# Mutations in a minibinder against O-acetyl-ADP-ribose deacetylase

Target, O-acetyl-ADP-ribose deacetylase: MTAITLVQGDITEQTADAIVNAANSSLLGGGGVDGAIHRRGGPAILEECRKLRASVYGGGLPTGRAVATTAGKLNAAHVIHTVGPVWTPGEDRSALLASCYRQSLRIAAELGARTVAFPAISTGIYGWPIADGARIAVRTVREAAAPPVEEVRFVLFDQEAYDAFEAALAEPAKPAKPARH

Starting binder, 64 residues: MYERARELLNEFREQFKEENGPEGDNAEAFNYYLFENLDEYLEFMREKLGDEAFEEWKDKMSRR

The two are predicted to dock like this:
């Protein structure tokens, strides 16, 4: 059974087997969490990203997909880069956001990770509403987390994000089955 | 502020759609466009929000 935990803090300061990066499709860095990961983790991360862009992801990493690199100087064994959808009114891209979590967990399990730290994907500059993003993240992790992953940690920078994830965790996962007596 | 910023993001997306015809309806293309034109997007946000609200929004959002 995978524990889901919340931390208010900086994801680049976490110790975990895998740290998830809210990347862009270029894989070549950017602002926000992505910029912080590259700055704190050092150049090895970008070097691996460049190799991926020169080979299997020549057209960029598609939205909803994920790929792993070294974590460089971060206190982790791996960084898992995933590209979240930009918020688009009139088009429901929730399945792509869920895919970010699902694909990152699949890769984490393949890597043998026991602890995985996630940011709140798409909820910064990409504009995803924080309450909805939290619901998607929590529901997807509850459904998809499996051994060897023992802890999924959501690392949330500000109080509003933390409160939204806390509220999402308070929602029941599924209706209980009727009692058999 | 978040709701206003999301409205502005959509306005910026509408400009992309207008400039690119049928290709502009592709949400995946806009994902890529936003990153490649991040400075232009941020300047658009500053112009619409005003300097004080923009700096508050950017500081908060860049940390998520």
């Amino acid at each position: 059974m995978t524990a889901i935990t919340l931390v208010q803090g900086d994801i680049t300061e976490q110790t975990a087997d895998a740290i998830v990066n809210a990347a862009n499709s270029s894989l070549l860095g950017g602002g926000g969490v992505d910029g912080a990961i590259h700055r704190r983790g050092g150049p090895a991360i970008l070097e691996e990203c460049r190799k991926l862009r020169a080979s299997v992801y020549g057209g960029g990493l598609p939205t909803g997909r994920a790929v792993a690199t070294t974590a460089g100087k971060l206190n982790a064994a791996h960084v898992i880069h995933t590209v979240g959808p930009v918020w688009t009114p009139g088009e429901d891209r929730s399945a792509l956001l869920a895919s970010c979590y699902r694909q990152s967990l699949r890769i984490a399990a393949e890597l043998g990770a026991r602890t995985v730290a996630f940011p709140a994907i798409s909820t910064g500059i990409y504009g995803w509403p924080i309450a909805d993003g939290a619901r998607i993240a929590v529901r997807t992790v509850r459904e998809a987390a499996a051994p060897p992953v023992e802890e999924v940690r959501f690392v949330l920078f500000d109080q509003e994000a933390y409160d939204a994830f806390e509220a999402a965790l308070a929602e029941p996962a599924k209706p209980a089955k009727p009692a058999r007596h | 502020m978040y709701e206003r910023a999301r409205e502005l993001l959509n306005e910026f997306r509408e400009q992309f759609k207008e400039e690119n015809g049928p290709e502009g309806d592709n949400a995946e293309a806009f994902n890529y466009y936003l990153f490649e034109n991040l400075d232009e997007y941020l300047e658009f946000m500053r112009e619409k929000l005003g300097d004080e609200a923009f700096e508050e929004w950017k500081d908060k959002m860049s940390r998520r």

The site consists mostly of target loops. Binder helix 1 lies along target V86 to P89, helix 2 runs from target T63 and R93 past V86 to N24 and S25, and helix 3 and the tail reach target G124, F157 and the acidic pair D158 and E160.

All structures and outcomes here are computed, and none has been checked by experiment. Each variant is compared with the template, meaning the best design at that point.

## R to V at position 13

Computed binding goes down with valine at this helix 1 position. Binder R13 rests against target T88, whereas valine only grazes target V86. Binder E28 and N31 also lose their bonds to target R93, so part of the cost may arise in helix 2.

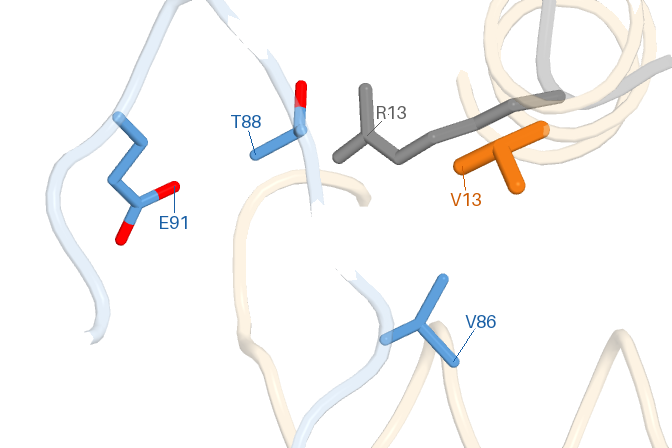
R to V at position 13, with the old side chain gray, the new one orange and target V86, T88 and E91 blue. Dashes in these pictures mark polar contacts in a single prediction; the text counts only contacts that most of the models share.

## N to Q at position 31

Glutamine gives higher predicted affinity, and this variant becomes the template. Binder N31, in helix 2, hydrogen bonds to target R93 and the backbone of G84 and V86 while lying against P85 and V86. Glutamine keeps all of this and adds a hydrogen bond to target T63, probably because its extra methylene extends the amide's reach.

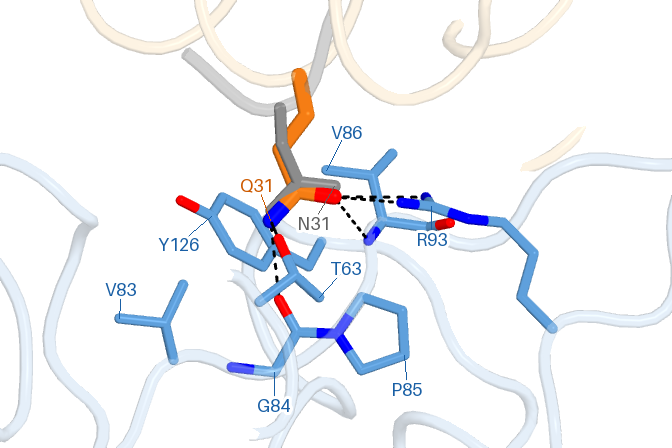
N to Q at position 31, with target T63, V83 to V86 and R93.

## E to M at position 28

With methionine here, the modelled interface deteriorates sharply. Binder E28, in helix 2, makes a hydrogen bond to target T63 and a salt bridge to target R93. Methionine touches T63 but forms neither bond, which suggests that nonpolar contact cannot replace the carboxylate.

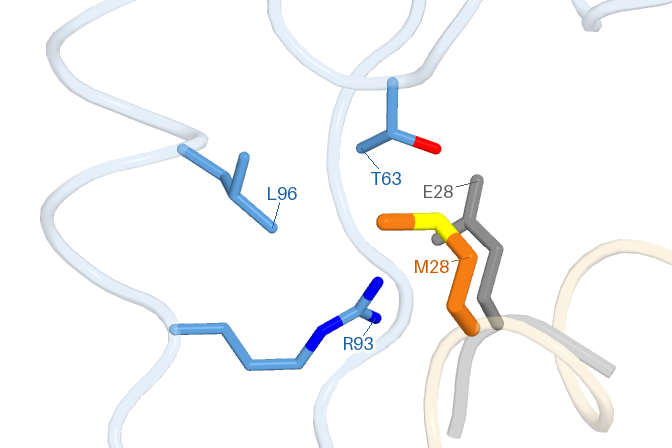
E to M at position 28, beside target T63, R93 and L96.

## R to Y at position 13

Tyrosine leaves computed binding about level and is not adopted. Its ring lies on target T88, which arginine only brushes in this template, but binder L34 loses contact with target V86. The two changes may offset each other.

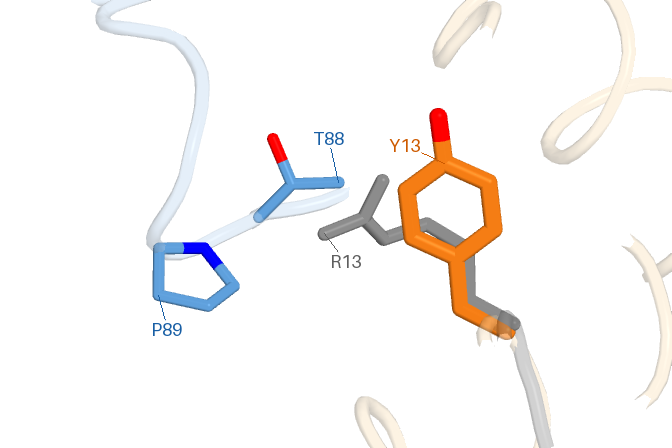
R to Y at position 13, near target T88 and P89.

## F to E at position 35

The modelled interface improves with glutamate, and the mutation is carried forward. Binder F35, in helix 2, sits against target N24 and S26. Glutamate contacts N24 and S25 and hydrogen bonds to both the side chain and backbone of S25, so this polar loop seems to prefer a hydrogen-bonding partner. Elsewhere, binder A27 gains target T88, and binder W57 and M61 replace Y41 against target I125.

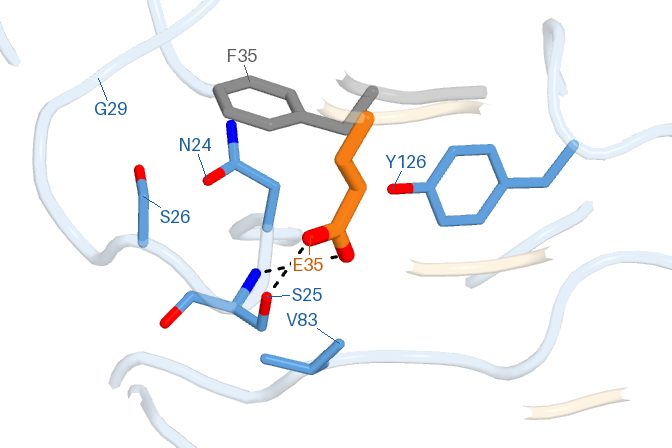
F to E at position 35, with target N24, S25, S26 and Y126.

## D to P at position 25

Proline in this binder loop is predicted to be harmless, but brings no gain and is not kept. The aspartate only skims target E91, and proline has no stable target contact, so there is apparently little to lose.

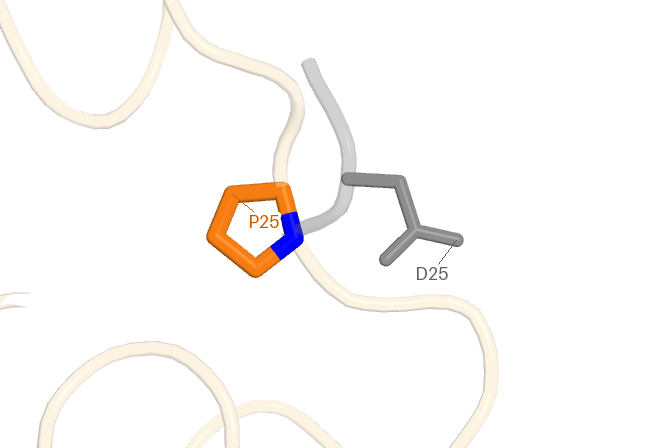
D to P at position 25, with no target residue near enough to draw.

## R to H at position 13

Predicted affinity is about the same with histidine, and the template keeps arginine. Binder R13 lies against target T88, which the shorter histidine hardly reaches. Close contact there appears dispensable.

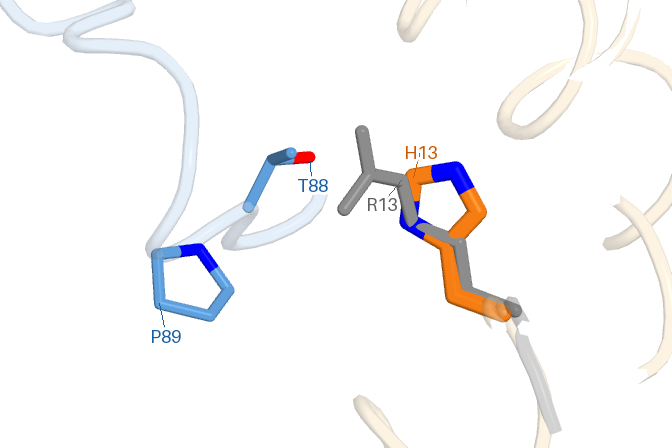
R to H at position 13, near target T88 and P89.

## Q to I at position 31

Computed binding goes down steeply with isoleucine. Binder Q31 bonds to target T63, R93 and the backbone of G84 and V86, which a hydrocarbon side chain cannot do. Losing that network is the likely cause, although the variant cannot be placed reliably on the target and its contacts are unknown.

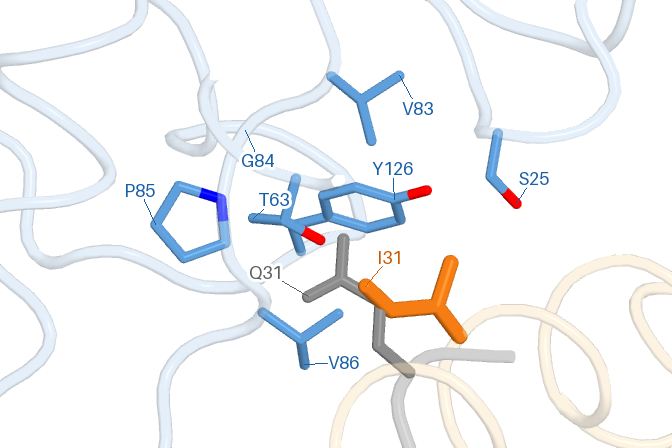
Q to I at position 31, with target T63, V83 to V86 and Y126.

## M to L at position 45

Leucine is predicted to be helpful and joins the template. Neither residue at this helix 2 position makes lasting contact with the target, and the only interface change is that binder M61 leaves target I125. The contacts do not explain the gain.

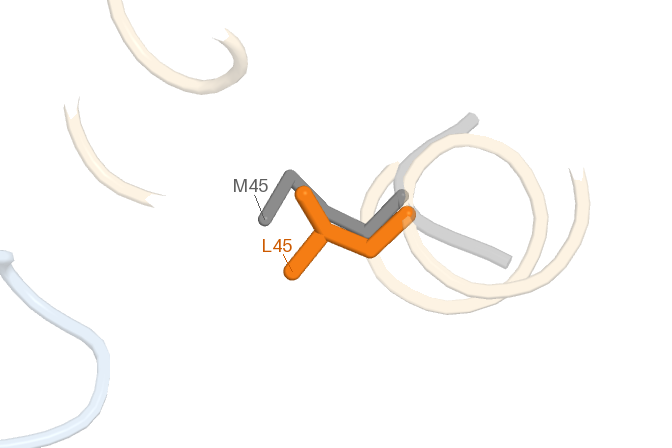
M to L at position 45, with no target residue within drawing range.

## E to A at position 35

Predicted affinity is lower with alanine. It still touches target N24 but gives up the glutamate's hydrogen bonds to target S25, and binder K60 loses its salt bridge to target E160. New contacts, including binder L38 on target I125, do not appear to compensate. Together with the phenylalanine result, this points to the S25 bonds as the source of glutamate's advantage.

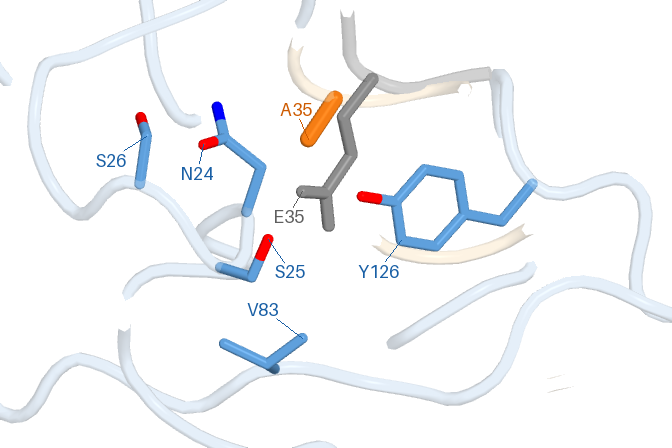
E to A at position 35, beside target N24, S25 and S26.

## A to G at position 27

The modelled interface deteriorates with glycine. The methyl group of binder A27, in helix 2, fits against target T88 and R93, while glycine offers only a backbone hydrogen bond to target E91. Contacts also shift elsewhere, with binder L9 leaving target V86. Lost packing and a more flexible helix could both contribute.

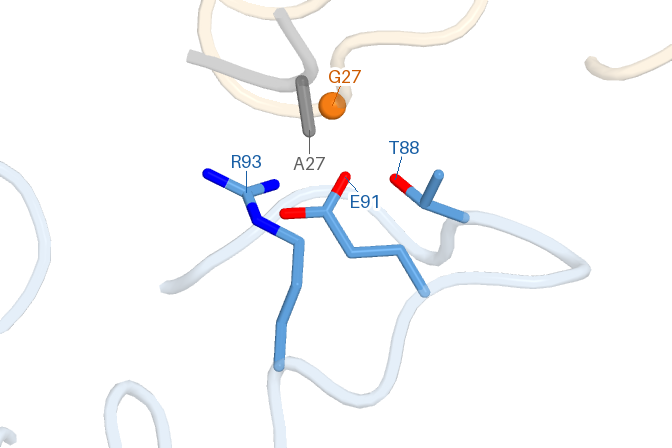
A to G at position 27, with target T88, E91 and R93.

## R to V at position 13, on the updated template

Valine is predicted to be harmful in this background too. Contact with target T88 becomes marginal, and binder L34 comes off target Y126. Histidine loosens the T88 contact without penalty, so a likelier cause is valine's beta-branched shape, which suits helices poorly.

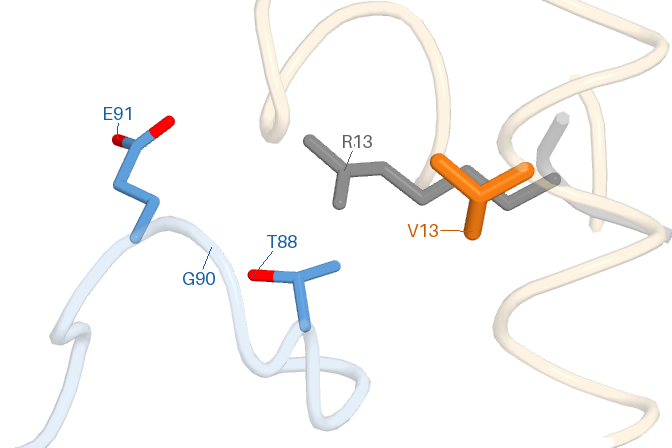
R to V at position 13, near target T88, G90 and E91.

## R to Y at position 13, on the updated template

Computed binding holds steady with tyrosine, so the template stays as it is. The ring takes over arginine's contact with target T88 and nothing else shifts, suggesting that a positive charge is unnecessary here.

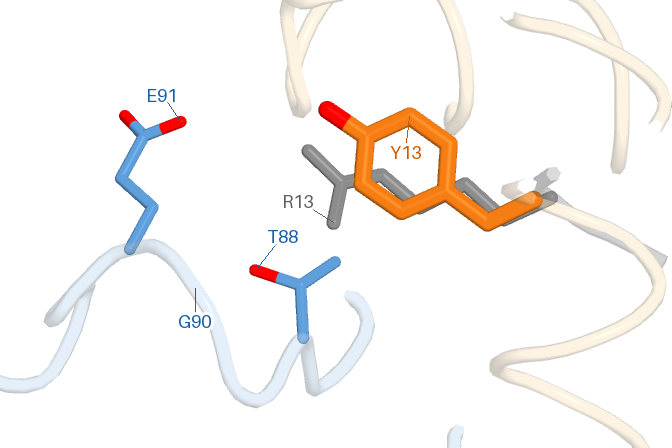
R to Y at position 13, near target T88, G90 and E91.

## R to Q at position 13

Glutamine makes little difference to predicted affinity and is not retained. It trades arginine's packing against target T88 for glancing contacts with target W87, T88 and P89. Like tyrosine and histidine, it is unbranched at the beta carbon, consistent with shape being valine's problem.

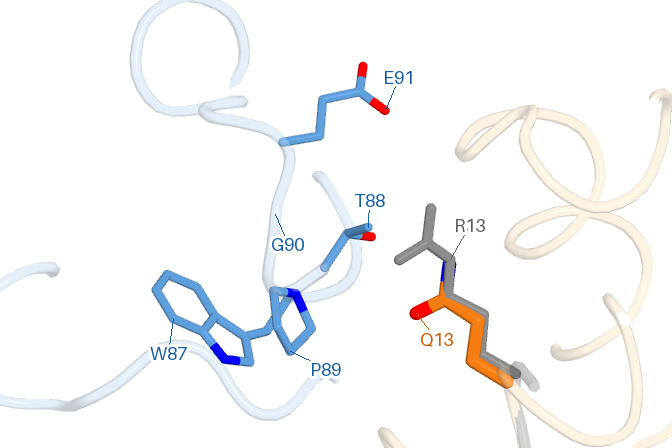
R to Q at position 13, along target W87 to E91.

## R to Q at position 63

Computed binding goes down when glutamine replaces this helix 3 arginine. Both lie against target F157, but amid other shifts binder K60 loses its packing with target D158, and binder L9 leaves target V86. Arginine's charge may suit the aromatic ring and the acidic residues nearby.

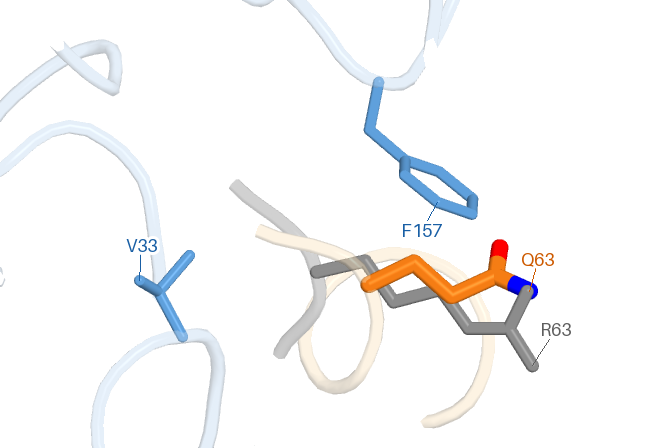
R to Q at position 63, with target V33 and F157.

## R to Y at position 64

Predicted affinity is much lower with tyrosine at the binder's C terminus. Binder R64 forms salt bridges with target D158 and E160, hydrogen bonds to the backbone of T123, and nestles against T123, G124 and I130. Tyrosine keeps none of these and rests on target F157, while binder L9 and L34 both lose target V86. The arginine seems to be an anchor that helps position the whole binder.

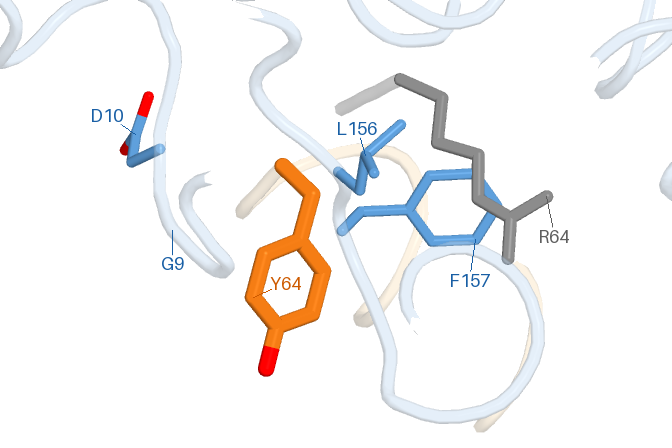
R to Y at position 64, with the old binder laid onto the new pose near target G9, D10, L156 and F157.

## A to L at position 27

Leucine is predicted to be harmful. It keeps alanine's contacts with target T88 and R93 and adds E91, but binder L34 loses target V86, and binder R13 switches from packing to hydrogen bonding with target T88. Since glycine also fares worse, this spot may have room for about a methyl group.

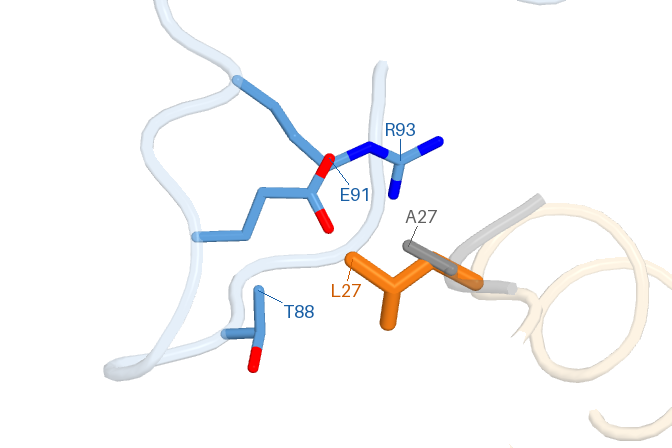
A to L at position 27, with target T88, E91 and R93.

## Y to W at position 32

The modelled interface is about as good with tryptophan, which is not adopted. Binder Y32, in helix 2, touches target S25, and the larger ring also reaches target S26 and G60. Meanwhile binder E35 replaces L34 against target Y126. Covering more of this surface brings no evident net benefit.

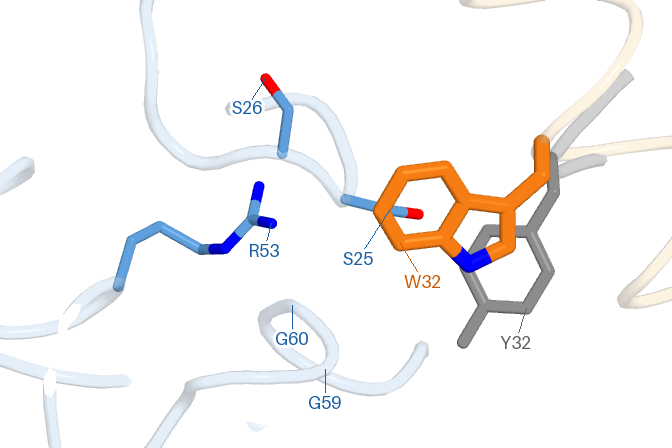
Y to W at position 32, with target S25, S26, R53, G59 and G60.

## The resulting design

The best design combines N to Q at position 31, F to E at position 35 and M to L at position 45. Its predicted affinity is much higher than that of the starting binder, and its interface is modelled with confidence.

Final binder: MYERARELLNEFREQFKEENGPEGDNAEAFQYYLEENLDEYLEFLREKLGDEAFEEWKDKMSRR

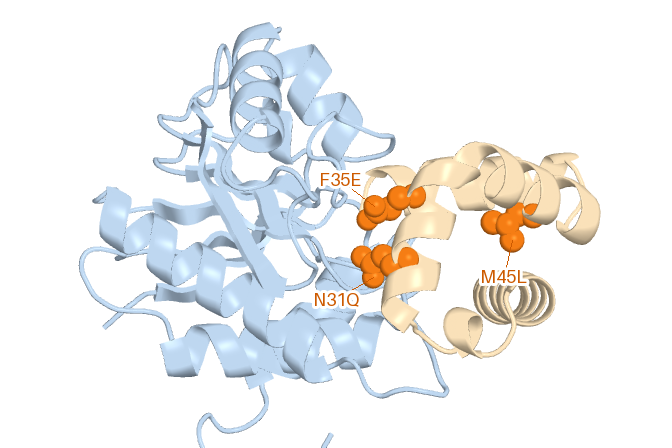
The final complex, with the target pale blue, the binder pale orange and the mutated side chains as orange spheres.

## What this target wants from a binder

The predictions favor polar side chains that reach the target's loop backbones and charged groups. On binder helix 2, that means glutamate at 28 for target T63 and R93, glutamine at 31 for the same pair and the backbone of G84 and V86, and glutamate at 35 for target S25. At the binder's C-terminal end, they favor arginine at 63 against target F157 and arginine at 64, which joins binder K60 in pairing with target D158 and E160.

Binder L9, F30 and L34 supply nonpolar packing around target V86, though no variant tests them directly. Alanine is the preferred size at binder position 27, and leucine is favored over methionine at 45 for reasons that remain unclear. Binder positions 13, 25 and 32 tolerate some change without gaining from it.

The predictions argue against nonpolar or aromatic replacements for the bonding side chains at binder positions 28, 31, 35 and 64, and against glutamine at 63, glycine or leucine at 27, and valine at 13.